An arginine on a helix of thiazole tautomerase (TenI, from Bacillaceae) marks this binding site, its long, charged side chain lying beside a mostly hydrophobic surface and an exposed strand edge. The starting design, a 64-residue minibinder, pairs its first strand with that edge and rests its helix nearby. All structures and binding effects here are computed, and none is measured.

Target sequence: MQLTHHSLPVSQVKQTFPELNVGKSVHSLKEAIDAKEEGADFLLYGNIYPTSSKPGKAGKGLDSLREIIEHVGCPVVAIGGITPERAGDVIRTGAQGIAVMSGILQAEDPVKAAQAYRTEVDGGRML

Starting binder: SPRPPPIIIVVPGNEPEPADPPIKRVVFSEGDLILLEAEGVTDAQRRRARRTVRRIRRALRAQQ

The predicted pose of the binder on its target:
Amino acid sequence: MQLTHHSLPVSQVKQTFPELNVGKSVHSLKEAIDAKEEGADFLLYGNIYPTSSKPGKAGKGLDSLREIIEHVGCPVVAIGGITPERAGDVIRTGAQGIAVMSGILQAEDPVKAAQAYRTEVDGGRML
Amino acid sequence: SPRPPPIIIVVPGNEPEPADPPIKRVVFSEGDLILLEAEGVTDAQRRRARRTVRRIRRALRAQQ
């Protein structure tokens, strides 16, 4: 279960459903630390790169992603503006995985898009 | 080979590409693909997404 800023506290959700892996969307190092202290099992961090849904807003970038990963010690999944060409760089920061919305399901060819993401993500773990 | 990093596919609801998707339901698929649903996903959207994800899984497994 992934929780947002507007959802119930992680501790309350885990008290009710203790067997779930509970994720939390975070947008800063402070939010990431707070979510980890609330018992989140993984974090969803973004937007890494600019997206069309928030035109004019800069992405948080790979340096901030790397900083989050180094501080929290739990798995971090990166989201926001990640194209196949960018996916390898994201994985090389130590991110546990990537989350993709329109880049796969709304692509002209979702299967080819997913294959491209798979290739680049796998390449990011291989040096 | 080590287990590949998961690719999480997020099904958008009625709002296109939210930066902070309000997740209403979590749907796990097996292996290296995980399907999550944003708030407002209809049954029709869910069925389409599941069909697409099944095609993706088949294609990725054939690449192994």

The arginine is target R118, which forms a salt bridge with binder D32. Each candidate is made from the best design so far, called the parent, and compared with it.

## Candidate 1

Once P16->R is introduced, the predicted interaction with the target stays about the same. Binder P16 sits in a loop with no steady target contact, and the arginine only grazes target Q106, apparently too little to matter. The parent stays.

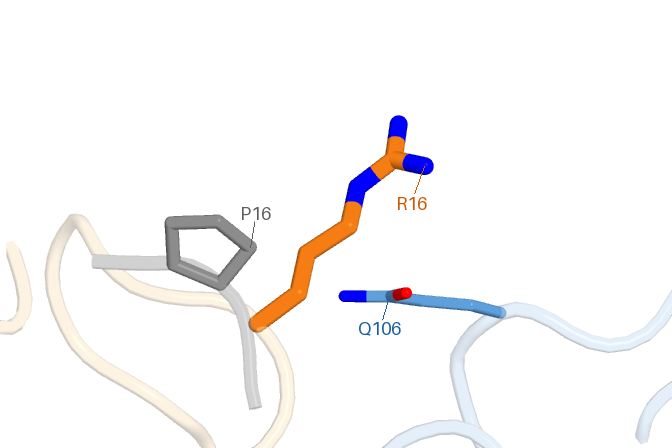
P16->R near target Q106, with the old side chain in gray, the new one in orange and target residues in blue. Throughout, dashed lines are the polar contacts of just the one model drawn; a bond that most other predictions lack is treated as absent in the text.

## Candidate 2

In comparison to the parent, the binder carrying I56->F shows a large loss of predicted affinity. I56, on the binder helix, nestles against target P110, V111 and A114. The phenylalanine version has no reliable modelled placement, so its contacts cannot be read. A rigid aromatic ring is plausibly too bulky for this patch. The change is dropped.

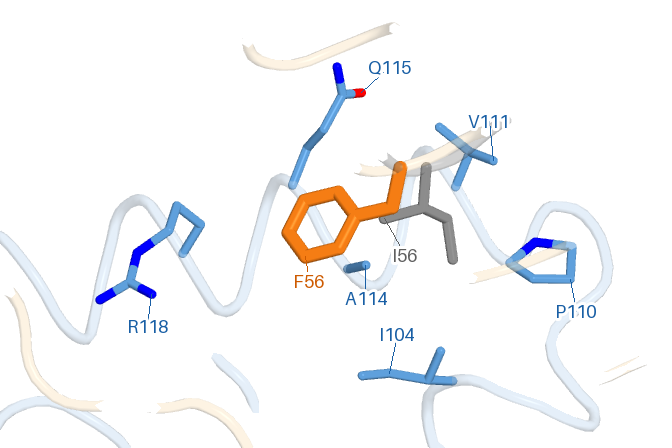
I56->F among target I104, P110, V111, A114, Q115 and R118.

## Candidate 3

So, V10->L/P21->A versus the parent: they are predicted to bind about the same. In the binder's first strand, L10 keeps the backbone hydrogen bond to target V100 but loses valine's contact with target M101. In the loop, A21 trades proline's contacts with target I79 and M101 for a backbone hydrogen bond to target S25. The binder moves, and its D20 leaves target H27 for a salt bridge with target K54. Gains and losses may cancel, and neither change is kept.

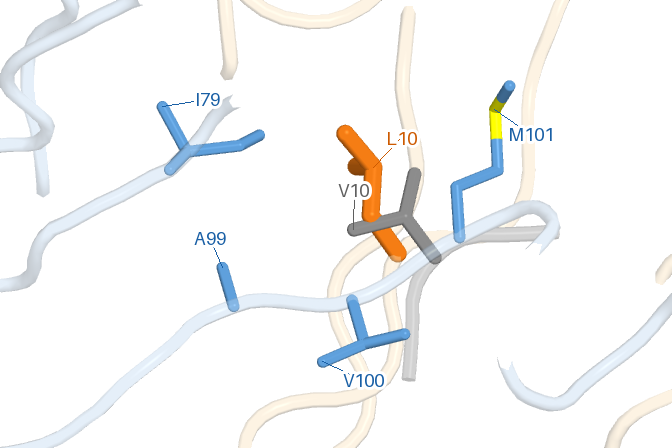
V10->L beside target I79, A99, V100 and M101.

## Candidate 4

With P2->V/V26->T introduced, the modelled interaction persists essentially unaltered. Binder position 2 only brushes target R125 as either residue, and position 26, in the second strand, has no steady target contact before or after. The parent stays.

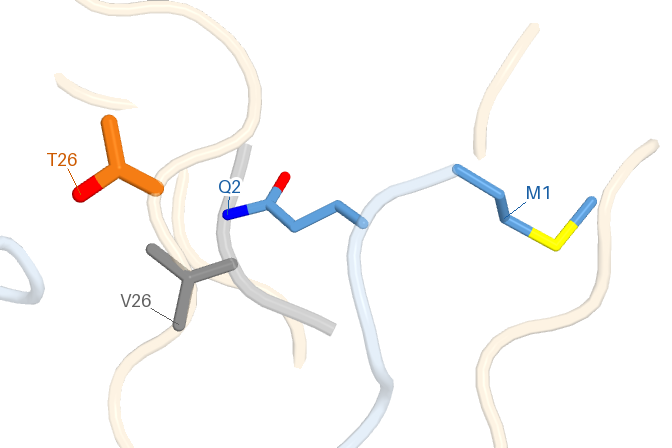
V26->T with target M1 and Q2.

## Candidate 5

Compared with the parent, the binder carrying A19->N shows little change in predicted affinity. In the binder loop, A19 lies against target K54. Asparagine instead meets target H27 and N47, with a backbone hydrogen bond to the latter, while binder E17 loses its packing against target S53. This looks like an even exchange, and it is not kept.

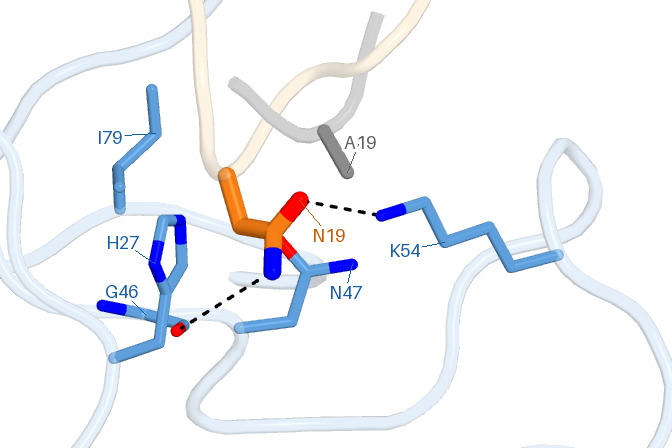
A19->N near target H27, N47 and K54.

## Candidate 6

D20->E/P22->L versus the parent: predicted binding is about equal. Binder D20 rests against target H27, which the longer glutamate hardly reaches. Loop position 22 makes no steady target contact as proline or leucine. The parent stays.

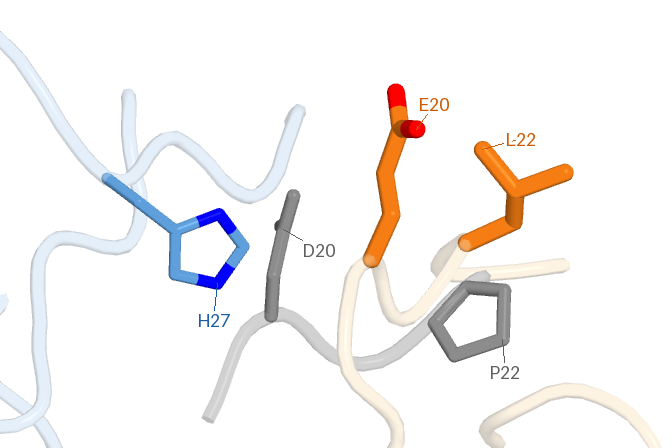
D20->E/P22->L near target H27, with the old binder laid onto the new pose.

## Candidate 7

Once I56->M/Q63->E is introduced, the predicted interaction weakens. On the binder helix, M56 keeps isoleucine's partners and also reaches target I104, while E63 adds a hydrogen bond to its contact with target Q115. The binder also shifts. These added contacts do not explain the loss, and the two changes cannot be separated. Alongside the phenylalanine result, this hints that the patch prefers compact, branched isoleucine. Both changes are dropped.

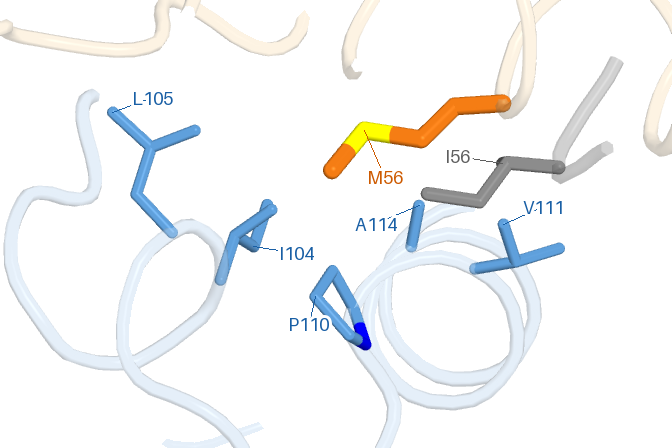
I56->M among target I104, L105, P110, V111 and A114.

## Candidate 8

In comparison to the parent, the binder carrying P6->I shows a gain in predicted affinity. P6, early in the binder's first strand, touches target G97 and pairs its backbone with target I98. Isoleucine keeps that pairing, adds a backbone hydrogen bond to target Q96 and lies against that residue. Proline has no backbone NH to donate, so removing it probably helps the strand pair. Binder I7 also gains contact with target V121, and binder Q63 a hydrogen bond to target T119. This becomes the parent.

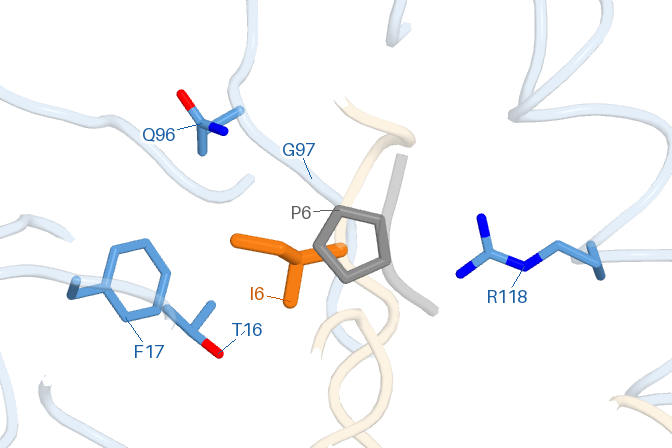
P6->I beside target Q96, G97 and R118.

## Candidate 9

So, I6->S/R25->M versus the new parent: they are expected to bind about the same. Binder S6 keeps the pairing with target I98, loses target Q96 and hydrogen-bonds to target R118. In the second strand, M25 touches target V22, where arginine had no steady partner. The binder's N-terminal segment also rearranges. The tie suggests that being free of proline matters more at position 6 than being isoleucine, though M25 could be compensating. The parent stays.

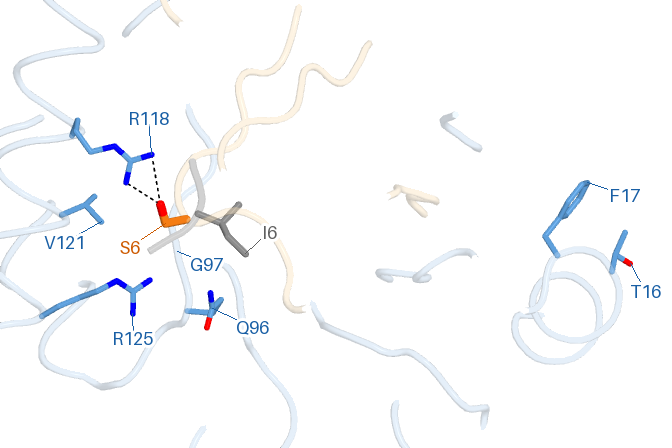
I6->S with target Q96, G97, R118, V121 and R125.

## Candidate 10

With A59->V introduced, the predicted interaction holds roughly steady. On the binder helix, A59 touches target Q115, and the larger valine also reaches target V111. The binder shifts and its Q63 loses the hydrogen bond to target T119, perhaps offsetting the added hydrophobic contact. The change is not kept.

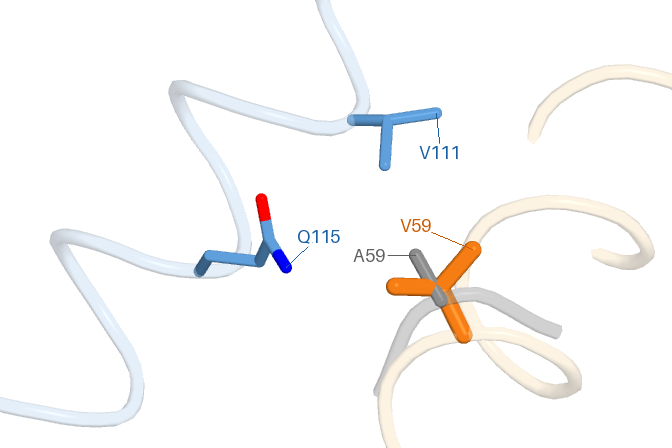
A59->V beside target V111 and Q115.

## Candidate 11

Compared with the parent, the binder carrying R3->N/I9->A shows a loss of predicted affinity. Binder R3 has a backbone hydrogen bond to target R125, whereas N3 only skims the area. Binder I9 lies against target I104 and L105, but A9 pairs with target V100 and touches target M101, the role V10 has at the start. The strand appears to slide by one residue, with binder P4 taking over contacts from P5. Alanine's smaller hydrophobic surface may be the cost, but neither change is isolated. Both are dropped.

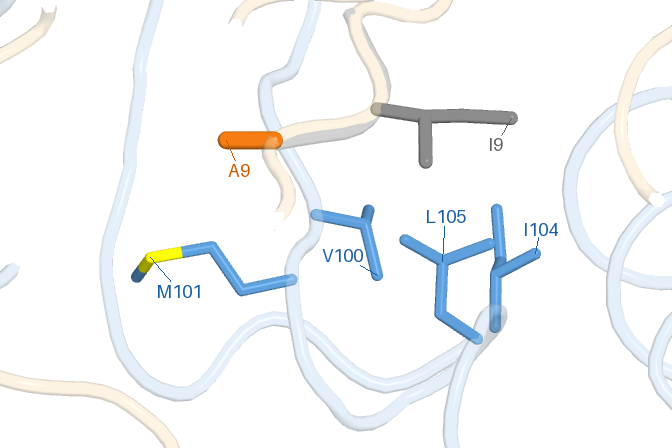
I9->A near target V100, M101, I104 and L105.

## Candidate 12

P2->R/I9->L versus the parent: predicted binding is about the same. Binder L9, like alanine, leaves target I104 and L105 for V100 and M101. Where proline only brushes target R125, binder R2 forms a backbone hydrogen bond to it. Binder R3 moves into a salt bridge with target D122, close to the like-charged target R118. The slide itself thus seems tolerable, at least with a large hydrophobic residue at position 9. The parent stays.

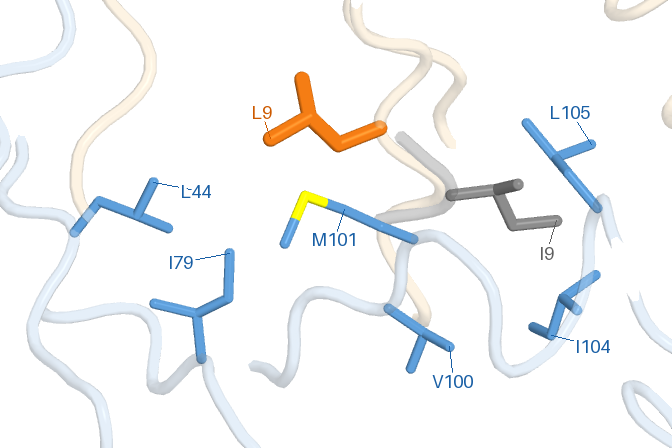
I9->L near target I79, V100, M101, I104 and L105.

## Candidate 13

Once N14->G/K24->R is introduced, the predicted interaction strengthens. Neither binder position, 14 in a loop or 24 in the second strand, has a steady target contact before or after. The binder resettles, its R3 leaving target R125 for the salt bridge with target D122, and its P5 leaving target I91 and R118. Candidate 12 makes these same moves without a gain, so the contacts do not explain this result. An effect on the binder's own conformation is possible. Both changes pass into the new parent.

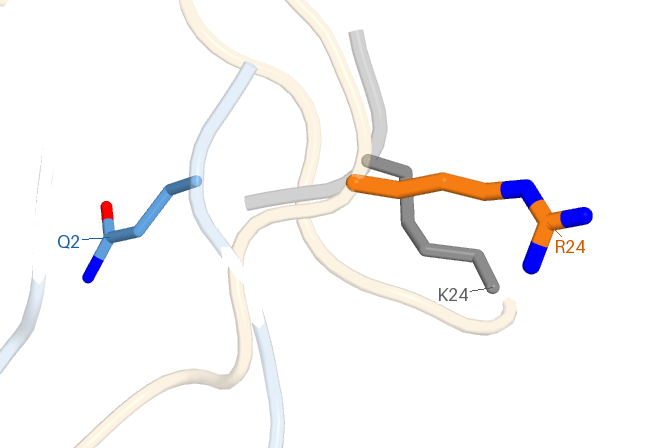
K24->R with target Q2.

## Candidate 14

In comparison to the parent, the binder carrying D20->E shows reduced predicted affinity. In this parent, binder D20 hydrogen-bonds to target S25 and H27, and glutamate keeps only H27. The binder shifts, its P5 returning to target I91 and R118 while its R3 loses the salt bridge with target D122. The shorter aspartate seems to suit this arrangement. The same change is tolerated alongside P22->L in candidate 6, whose parent lacks those hydrogen bonds, so the preference probably depends on context. D20 stays.

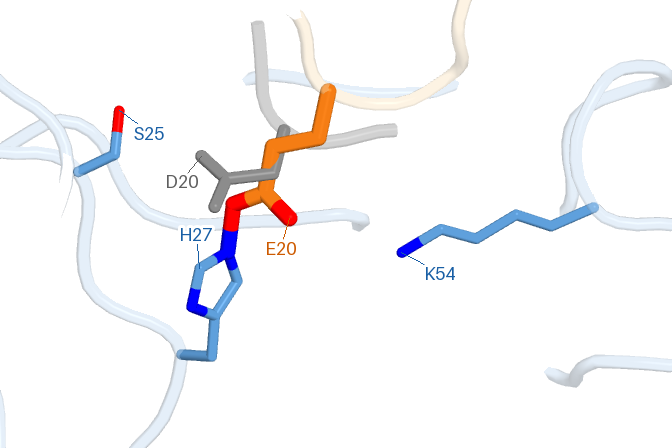
D20->E beside target S25, H27 and K54.

## Candidate 15

So, R24->T/A49->I versus the parent: the variant is predicted to bind more weakly. Unlike arginine, binder T24 engages the target, pairing its backbone with G23 and touching L44. Helix position 49 only grazes target L105 as either residue. As the binder moves, its P5 loses the pairing with target I98 and its V10 leaves target L105. Disturbing the first strand may outweigh the new contacts, though the responsible change is unclear. Both are dropped.

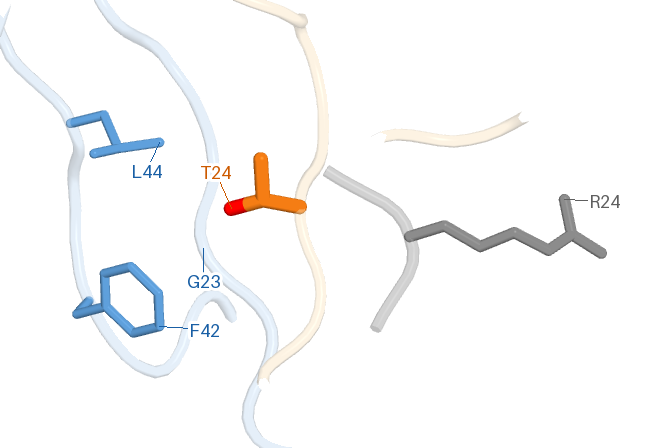
R24->T near target G23, F42 and L44, with the old binder laid onto the new pose.

## Candidate 16

Once P5->K is introduced, the predicted interaction strengthens. In this parent, binder P5 occupies the place P6 has at the start, touching target G97 and pairing with target I98. Lysine pairs its backbone with both target Q96 and I98, so the likely benefit is its backbone NH rather than its charge, echoing P6->I. Binder S1 gains a hydrogen bond to the backbone of target M126 and binder I6 reaches target V121, while the binder loop loses some packing against target S53 and S102. The change is kept.

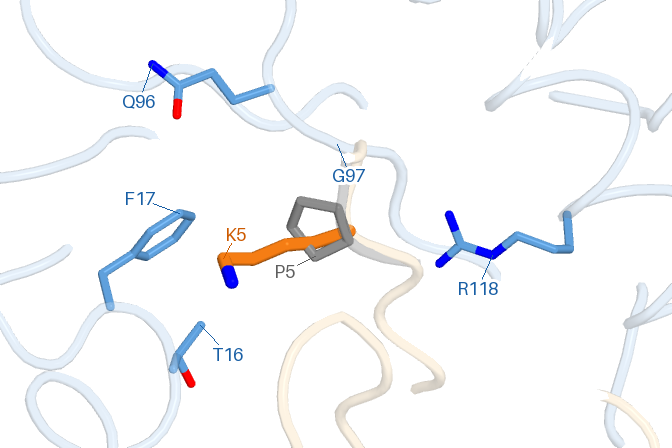
P5->K beside target Q96, G97 and R118.

## The best design

Candidate 16 is the overall best, carrying P5->K/P6->I/N14->G/K24->R. It is predicted to bind far better than the start, and its interface is modelled with confidence.

Final binder: SPRPKIIIIVVPGGEPEPADPPIRRVVFSEGDLILLEAEGVTDAQRRRARRTVRRIRRALRAQQ

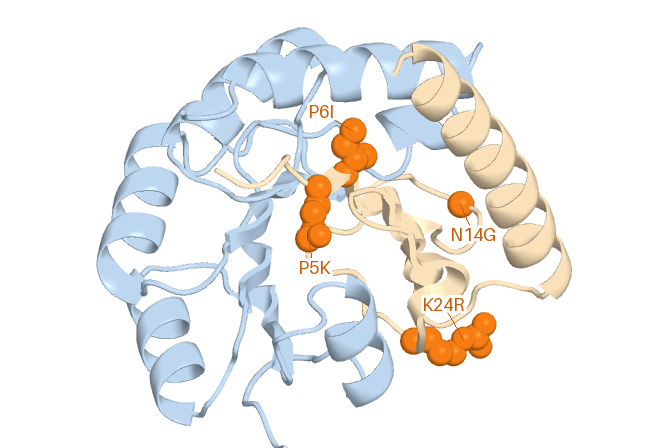
The whole final complex, with the target in pale blue, the binder in pale orange and side chains that differ from the start as orange spheres.

## What the predictions favor

The predictions favor a binder strand that pairs with target Q96, I98 and V100, with a residue other than proline opposite Q96. Hydrophobic side chains line this strand in the final design: binder I6 meets target Y117, R118 and V121, I7 meets V77 and A99, I8 meets I104 and L105, and I9 meets M101. Because the strand can slide, these roles are best tracked by their target partners.

On the binder helix, the predictions favor isoleucine at position 56, against target P110, V111 and A114. Polar contacts surround this core: binder D32 forms a salt bridge with target R118, binder R3 another with target D122, and the short binder D20 fits beside target S25 and H27.

The clearest thing to avoid is a bulky ring at binder position 56. Glutamate at 20 is disfavored in the later arrangement, and methionine at 56 and alanine at 9 are suspect, though each appears only with a second change. Extra contacts at the rim do not by themselves raise predicted affinity, and the gains traceable to a single change both come from replacing proline at the strand edge.